# Nanobody design against an N-acetyltransferase domain-containing protein

Target, N-acetyltransferase domain-containing protein: MYQLYANNDDCLNQALRQKIVAFNSAHFDAERMPLGYQFLGAQKELVAGISGCVFGNWLQINWLWCSELVRGNGLATKLLVALEEAAVELGATKAQLDTLDFQAKPFYEKHGYQVKYQLNNYPRTGTRYFMEKPLI

Starting nanobody, numbered sequentially rather than by an antibody scheme: QLQLQESGPGLVKPSETLSLTCTVSGGSVSDDDYRWGWIRQPPGKGLEWIGHIFDVDVAPYNPSLENRVTISVDTSKNQFSLKLSSVTAADTAVYYCARGPLRSRDWDHRGQGTLVTVSS

The two are predicted to dock like this:
Amino acid sequence: MYQLYANNDDCLNQALRQKIVAFNSAHFDAERMPLGYQFLGAQKELVAGISGCVFGNWLQINWLWCSELVRGNGLATKLLVALEEAAVELGATKAQLDTLDFQAKPFYEKHGYQVKYQLNNYPRTGTRYFMEKPLI
Amino acid sequence: QLQLQESGPGLVKPSETLSLTCTVSGGSVSDDDYRWGWIRQPPGKGLEWIGHIFDVDVAPYNPSLENRVTISVDTSKNQFSLKLSSVTAADTAVYYCARGPLRSRDWDHRGQGTLVTVSS
């Protein structure tokens, strides 16, 4: 006899993730390879950065940020292109990301990313875009 | 004819910085169509990408080498260089400089290679 219990704690989420990752590991022929590049200011503070992960043929871009103090100097372009170049060396053939309607969609489109899917009314009135780019 | 030639010390002490220079002839390190890279082959192992540089100042590095890698260009001498800090015996390898197209894992020209041994 199985009983149903409610559990909204993140501990349940982490336990389920661990079980699914263990099951999936026997099926994947790739390892996740984190990547990141950054610009530091004169006092070694982060002024711009990008992070992502290569998993087989895919680069997932997680975060791209530039301080207002350094915007307009081409740093976001340098970070994006550096991440994409490294990802190609590590085996990626496509990149993927998601971004919100008020964020950087025009920047990614300028760099060859295309919307493949979107969530409307996200969270209530905006849009969340899922974008891809061939790297090779 | 494009040629690439590595130069630098063949012996580096642990914890010091490995420093190599690649001299380019028959082409220009400023050529925007290409990336200029360093690869290495440890004894008995395959080739490993260290990093490369393009547009003179955009330099992606292999994340397995963490923040130990610096690659730079000297356009006045038509050279590019590698600095690898805090070396250990694991950094003993044959080091090659190379040129290749962007958006490719291929290298269309490669130097003859130089053995660098990390040893006390």
């Amino acid at each position: 006899m199985y009983q149903l219990y409610a559990n909204n704690d993140d501990c349940l989420n982490q336990a389920l993730r661990q079980k699914i990752v263990a099951f999936n590991s026997a099926h994947f022929d790739a390892e996740r390879m984190p990547l990141g590049y950054q610009f530091l200011g004169a006092q070694k503070e982060l002024v711009a950065g990008i992070s992502g992960c290569v998993f087989g043929n895919w680069l997932q871009i997680n975060w791209l940020w530039c301080s207002e103090l350094v915007r307009g100097n081409g740093l976001a372009t340098k970070l994006l292109v550096a991440l994409e170049e490294a990802a190609v060396e590590l085996g990626a053939t496509k990149a993927q990301l998601d971004t919100l309607d008020f964020q950087a969609k025009p920047f990614y489109e300028k760099h060859g990313y295309q919307v493949k899917y979107q969530l409307n009314n996200y969270p209530r009135t905006g849009t969340r875009y899922f974008m891809e780019k061939p790297l090779i | 004819q494009l040629q690439l030639q590595e130069s630098g010390p063949g012996l580096v002490k642990p914890s010091e910085t490995l420093s190599l220079t690649c001299t380019v002839s028959g082409g220009s390190v400023s050529d925007d169509d290409y990336r200029w890279g360093w690869i290495r082959q440890p004894p008995g192992k395959g080739l490993e990408w260290i990093g490369h540089i393009f547009d003179v100042d955009v330099a992606p590095y292999n994340p397995s080498l963490e923040n130990r890698v610096t690659i730079s260009v000297d356009t006045s001498k038509n050279q590019f260089s590698l600095k690898l800090s805090s070396v250990t015996a694991a950094d003993t390898a044959v080091y090659y400089c190379a040129r290749g197209p962007l958006r490719s894992r291929d290298w269309d020209h490669r130097g003859q290679g130089t053995l660098v041994t990390v040893s006390s």

Every structure here, and every gain, loss or lack of change in binding, was computed rather than measured.

## The binder's CDR2 loop

Trial 1 made the edit V58D in CDR2. The starting design could not be placed reliably on the target, so V58 had no contacts to assign. The mutation was predicted to compromise affinity. The variant had no dependable placement either, so contacts could not explain why an acidic side chain fared worse than a small hydrophobic one. The starting design remained the running best.

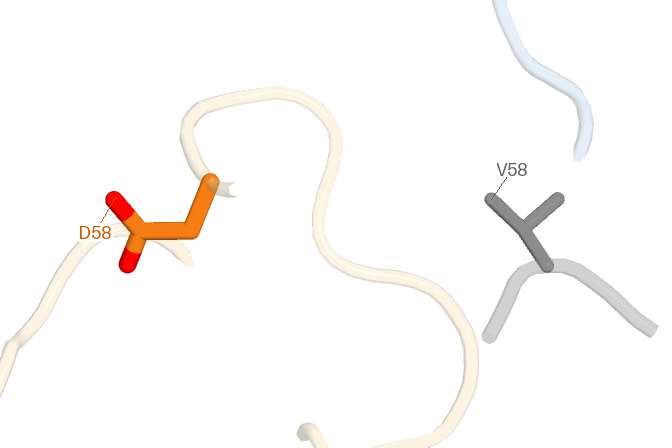
V58D with the old binder laid onto the new pose and no target residue near enough to draw; close-ups show the old side chain in gray, the new one in orange and target residues in blue. Here and below, any dashes link polar atoms that lie close in one sampled model; some don't hold up in repeat predictions, and the text doesn't count them.

Trial 2 changed three consecutive CDR2 residues, V58I/A59S/P60V, none of which had defined contacts beforehand. According to the structural model, the combination increased binding, and it became the running best. The binder now had a defined pose, with I58 against target K78 and A82, and V60 against target Y37, A82, E85 and A86. Binder S59 only grazed target Y37. The two branched side chains probably suited the nonpolar surface where the target's helix meets a strand, and losing proline may have let the backbone adjust. This trial alone could not divide the credit.

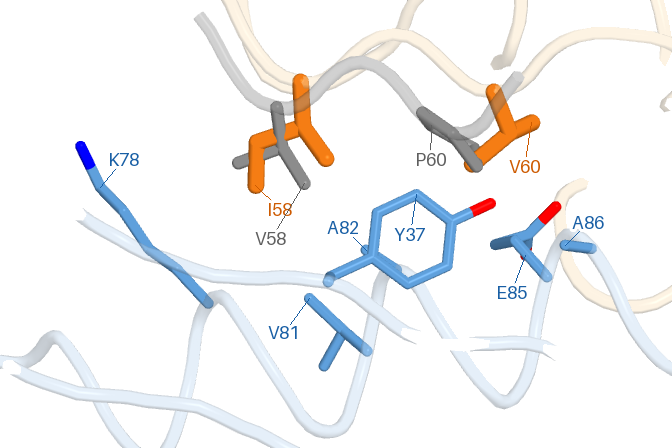
P60V and V58I, with target Y37, K78, V81, A82, E85 and A86.

## CDR3 and CDR2 along the target helix

Trial 3 introduced R105P in CDR3, where the arginine had rested against target V88. The model indicated essentially unaltered binding, and the edit was not kept. The proline made only glancing contact with target V88, E89 and I136. Binder W49, in the framework, picked up target A86, while binder R103 gained a hydrogen bond to the backbone of target L135 and stopped packing against target E84. These small shifts may have cancelled out.

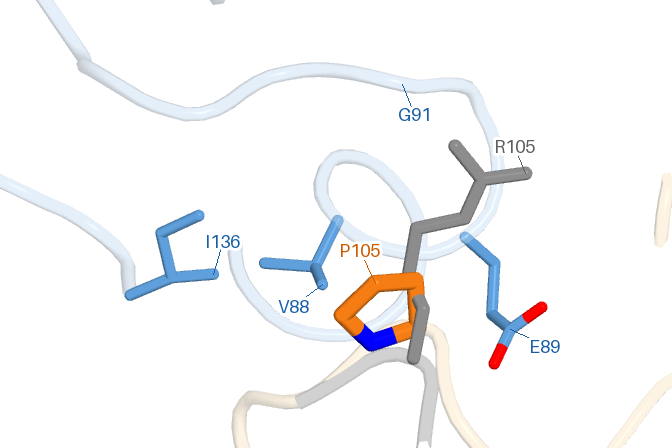
R105P, with target V88, E89, G91 and I136.

Trial 4 was the CDR2 reversion I58V, shortening the side chain that lay against target K78 and A82. Carrying I58V, the modelled complex appeared less stable than the running best, so I58 stayed. The variant could no longer be positioned with confidence. Because valine is just one carbon smaller, isoleucine's extra reach probably mattered, and it likely supplied part of the gain in trial 2.

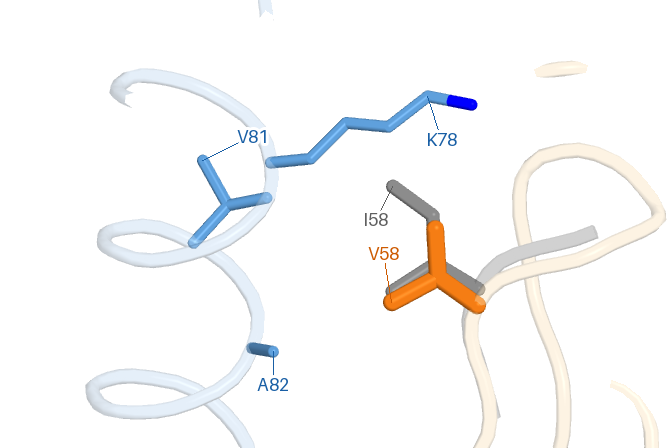
I58V, with target K78, V81 and A82.

Trial 5 made V60I, enlarging the CDR2 residue that sat among target Y37, A82, E85 and A86. The mutation was predicted to leave affinity about the same, and V60 was retained. Isoleucine touched the same target residues, but packing was lost between binder P63 and target L90, binder R103 and target E84, and binder R105 and target V88. The site apparently had room for another carbon but drew no net benefit from it.

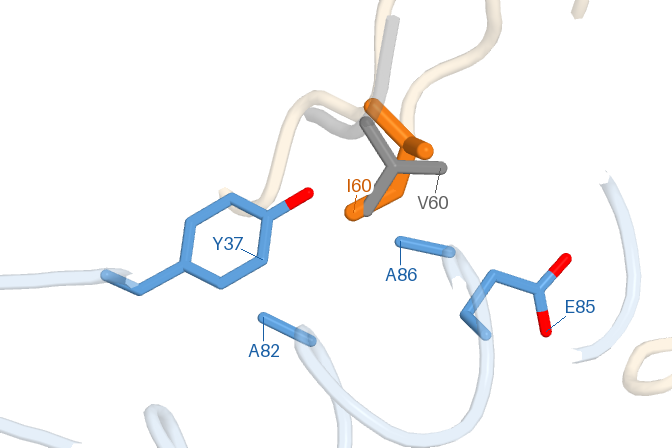
V60I, with target Y37, A82, E85 and A86.

Trial 6 made D55F in CDR2, replacing an aspartate that had no consistent contact with the target. In the structural model, the edit greatly increased binding, and it was carried forward. F55 itself only brushed target K78, but other contacts shifted: binder F54 gained target A82, binder I58 exchanged target A82 for F39, and binder L102 gained target V81. The salt bridge from binder D57 to target K78 disappeared, as did the packing of binder R103 against target E84. The ring's own contact seemed too light to explain so large a gain. Replacing a charge with a nonpolar group may instead have helped the loops settle against the helix.

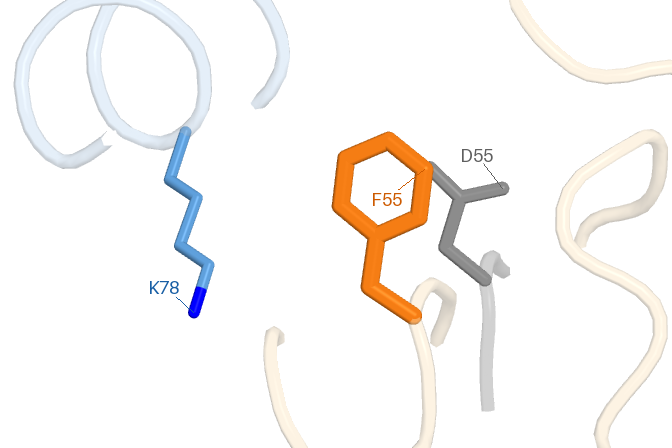
D55F, with target K78.

Trial 7 made I58R, at the CDR2 position now leaning on target F39 and K78. The model returned severely impaired binding, and the edit was dropped. No reliable pose remained to inspect. Arginine would plausibly put a positive charge beside target K78 while giving up compact hydrophobic packing. Together with V58D and I58V, this suggested that position 58 needed both nonpolar character and sufficient size.

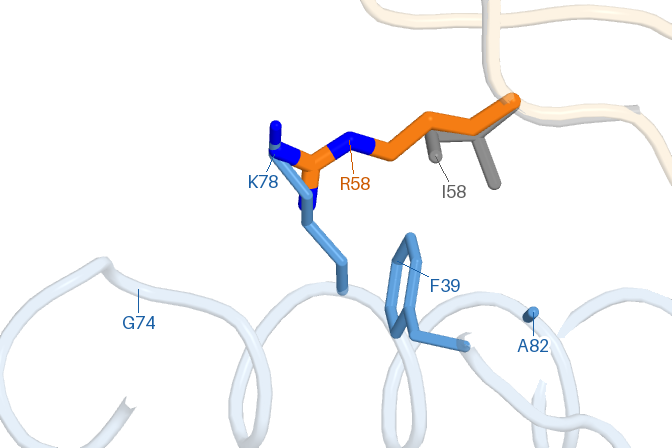
I58R laid onto the earlier design's pose, with target F39, G74, K78 and A82.

## CDR3 and the target's glutamates

Trial 8 made R103H in CDR3. The arginine had formed a salt bridge with target E84, a hydrogen bond to target H111 and a backbone hydrogen bond to target E85. It also lay against target V81, with the like charge of target K133 nearby. With R103H, the predicted complex appeared far less stable than the running best, and R103 stayed. Only the backbone bond to target E85 survived. Histidine, shorter and mostly neutral, presumably could not match arginine's reach or charge, and any relief of repulsion from target K133 did not compensate.

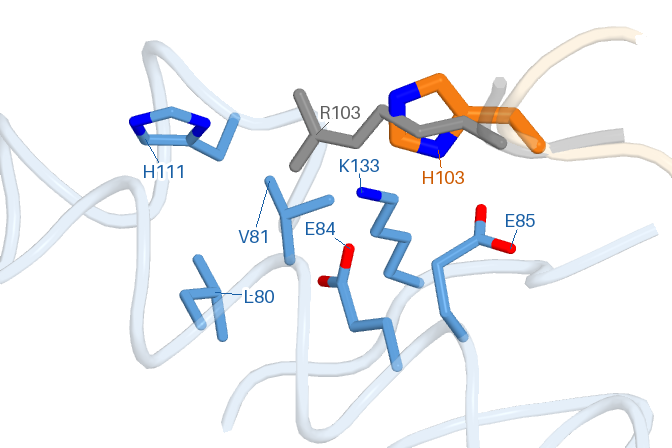
R103H, with target L80, V81, E84, E85, H111 and K133.

Trial 9 made W107F in CDR3, where tryptophan had only lightly touched target E89. The mutation sharply compromised predicted affinity and was discarded. The variant had no trustworthy pose. The faint original contact did not explain a loss this large, although phenylalanine lacks both the breadth of the indole ring and its hydrogen-bond donor.

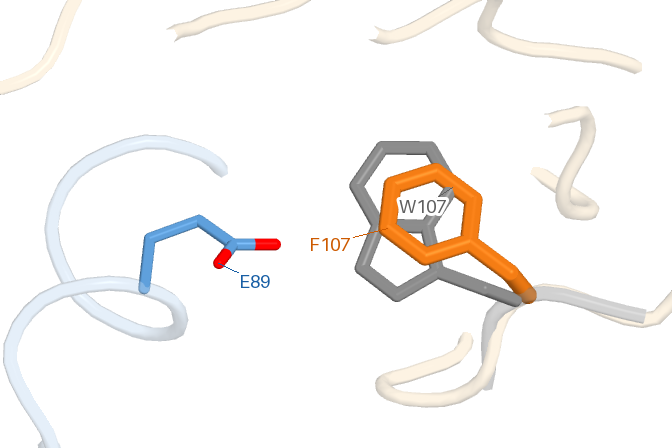
W107F, with target E89.

## The loops facing the target's helix and C-terminus

Trial 10 combined V29I/V60L/L102I, one edit in each CDR. Binder V29 had no lasting target contact, V60 met target Y37, A82 and A86, and binder L102 lay on target V81 and E85. According to the model, the edits greatly decreased binding, and none was kept. The binder lost its well-defined placement. All three edits preserved hydrophobicity, so altered branching at position 60 or 102 was a plausible cause, but an effect of V29I on loop shape could not be excluded.

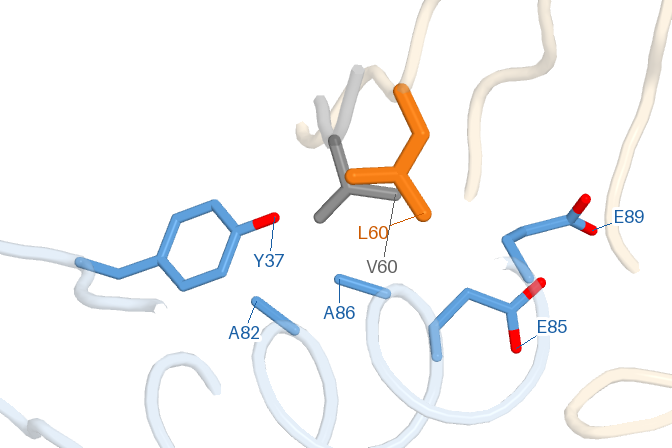
V60L, with target Y37, A82, E85, A86 and E89.

Trial 11 made R105P again, now in the design carrying F55, where the arginine rested on target I136. The model reported improved binding, and this variant became the running best. Proline kept the contact with target I136 and no contacts changed elsewhere, so they did not account for the gain. Proline may have stiffened CDR3 in a useful shape. Since the same edit was neutral in trial 3, any such benefit seemed to depend on the arrangement that followed D55F.

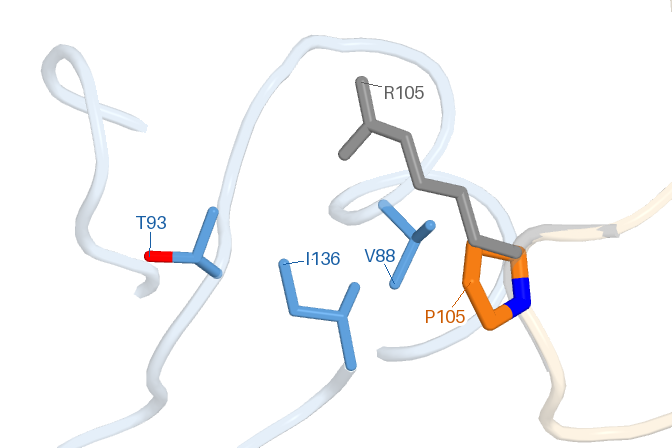
R105P, with target V88, T93 and I136.

Trial 12 made V60Y, replacing the CDR2 valine that touched target Y37, A82 and A86. Carrying V60Y, the computed complex appeared much less stable than the running best, so valine remained. The variant could not be placed with any certainty. A site that accepted valine and isoleucine about equally was probably too tight for tyrosine's ring.

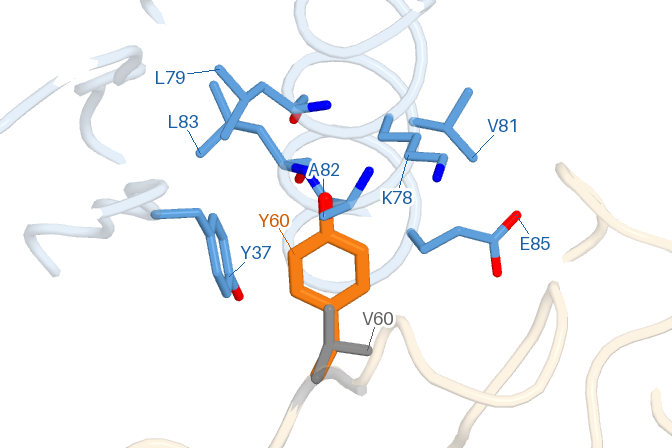
V60Y laid onto the earlier design's pose, with target Y37, K78, L79, V81, A82, L83 and E85.

Trial 13 combined I58V/P105R/D106L across CDR2 and CDR3. Binder I58 had touched target F39 and K78, binder P105 had touched target I136, and binder D106 had no persistent partner on the target. The mutations lowered predicted affinity and were not carried forward. V58 kept target K78 but lost F39, R105 packed against target V88 and I136 and hydrogen-bonded to the V88 backbone, and binder L106 found no regular contact. Elsewhere, binder F55 gained target V81 as binder R103 lost it, and binder D57 regained its salt bridge with target K78. The two reversions undid changes favored earlier and probably outweighed the new contacts, though the part played by D106L was not isolated.

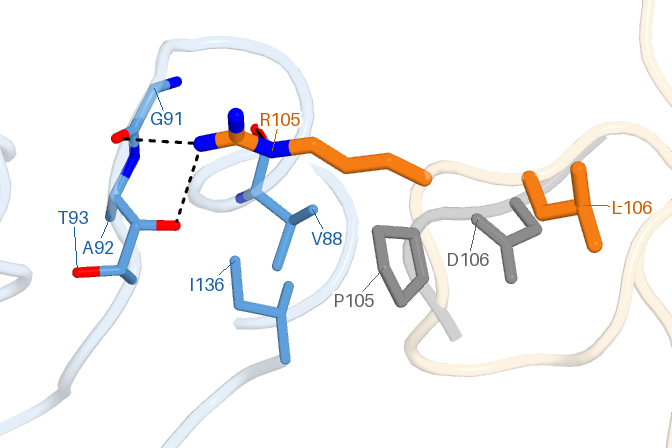
P105R and D106L, with target V88, G91, A92, T93 and I136.

## CDR3 beside target E85 and E89

Trial 14 made S104R in CDR3, where serine had skimmed target E85. According to the structural model, the edit left binding largely unaffected, and S104 was retained. Arginine likewise only skimmed that glutamate, while binder W49 gained contact with target L90. No salt bridge formed, which may be why the added positive charge brought no advantage.

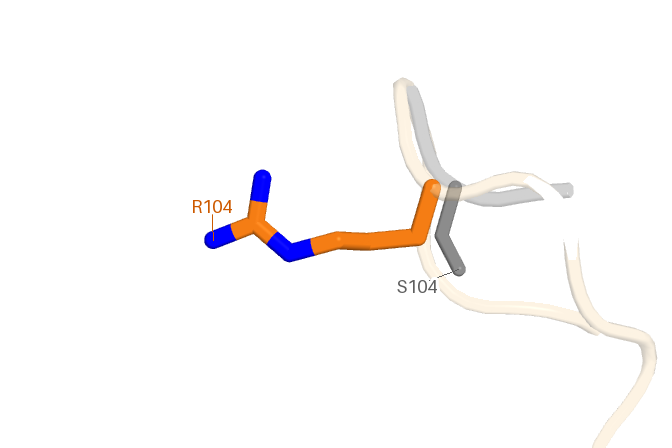
S104R, with no target residue near enough to draw.

Trial 15 repeated W107F in the design carrying P105, where the tryptophan formed a hydrogen bond to target E89. The model indicated impaired binding, and W107 stayed. Phenylalanine made only marginal contact with target E89, although binder H52 now packed against that residue. Losing the indole NH offered a likely reason here. It was probably not the whole explanation, because the edit had cost even more in trial 9, where that bond was not seen.

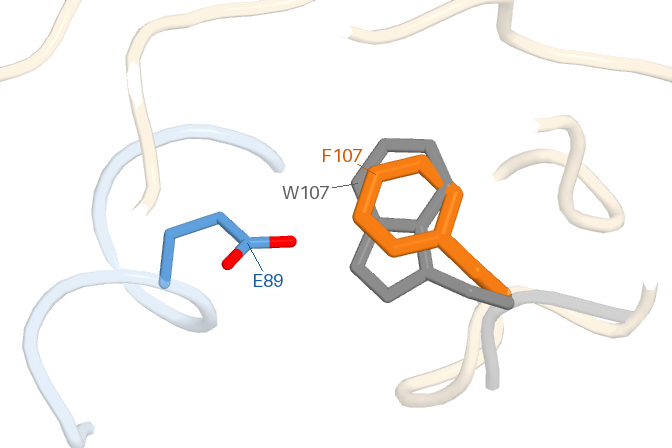
W107F in the design carrying P105, with target E89.

## The whole interface

The best design overall came from trial 11. It carried D55F/V58I/A59S/P60V/R105P, had a confidently modelled interface, and was predicted to bind far better than the starting nanobody.

Final sequence: QLQLQESGPGLVKPSETLSLTCTVSGGSVSDDDYRWGWIRQPPGKGLEWIGHIFFVDISVYNPSLENRVTISVDTSKNQFSLKLSSVTAADTAVYYCARGPLRSPDWDHRGQGTLVTVSS

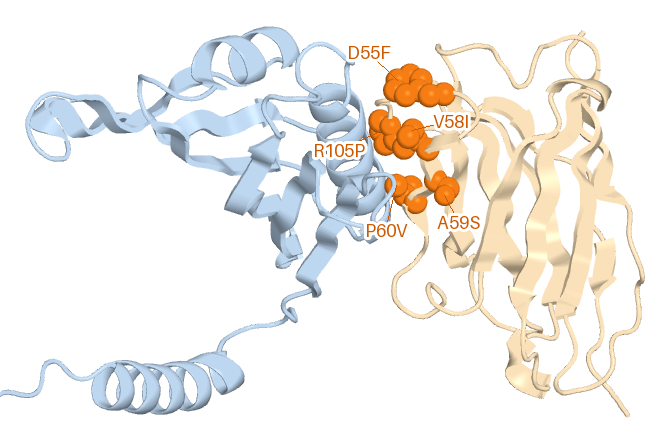
The final complex, with the target in pale blue, the binder in pale orange and the side chains that differ from the start as orange spheres.

The predictions favored a hydrophobic CDR2 surface covering target K78, V81, A82 and A86 on the helix and Y37 and F39 on the adjacent strand. On the binder, this meant phenylalanine rather than aspartate at 55, isoleucine at 58, and a compact β-branched residue, valine or isoleucine, at 60. Binder F54 and L102, with framework residues W49 and P63, extended the packing, though none was tested alone.

They also favored polar partners for the helix's glutamates: arginine at binder position 103 for target E84 and nearby H111, and tryptophan at 107 for target E89. Binder R35 formed salt bridges with target E85 and E89, and binder H52 hydrogen-bonded to target E85, but neither was varied. Proline at binder position 105, beside target I136, was preferred once F55 was present.

The predictions argued against a charged or shorter side chain at 58, a bulky ring at 60, histidine at 103 and phenylalanine at 107. Even conservative swaps could be costly, so the size and shape of a side chain appeared to matter along with its general chemistry.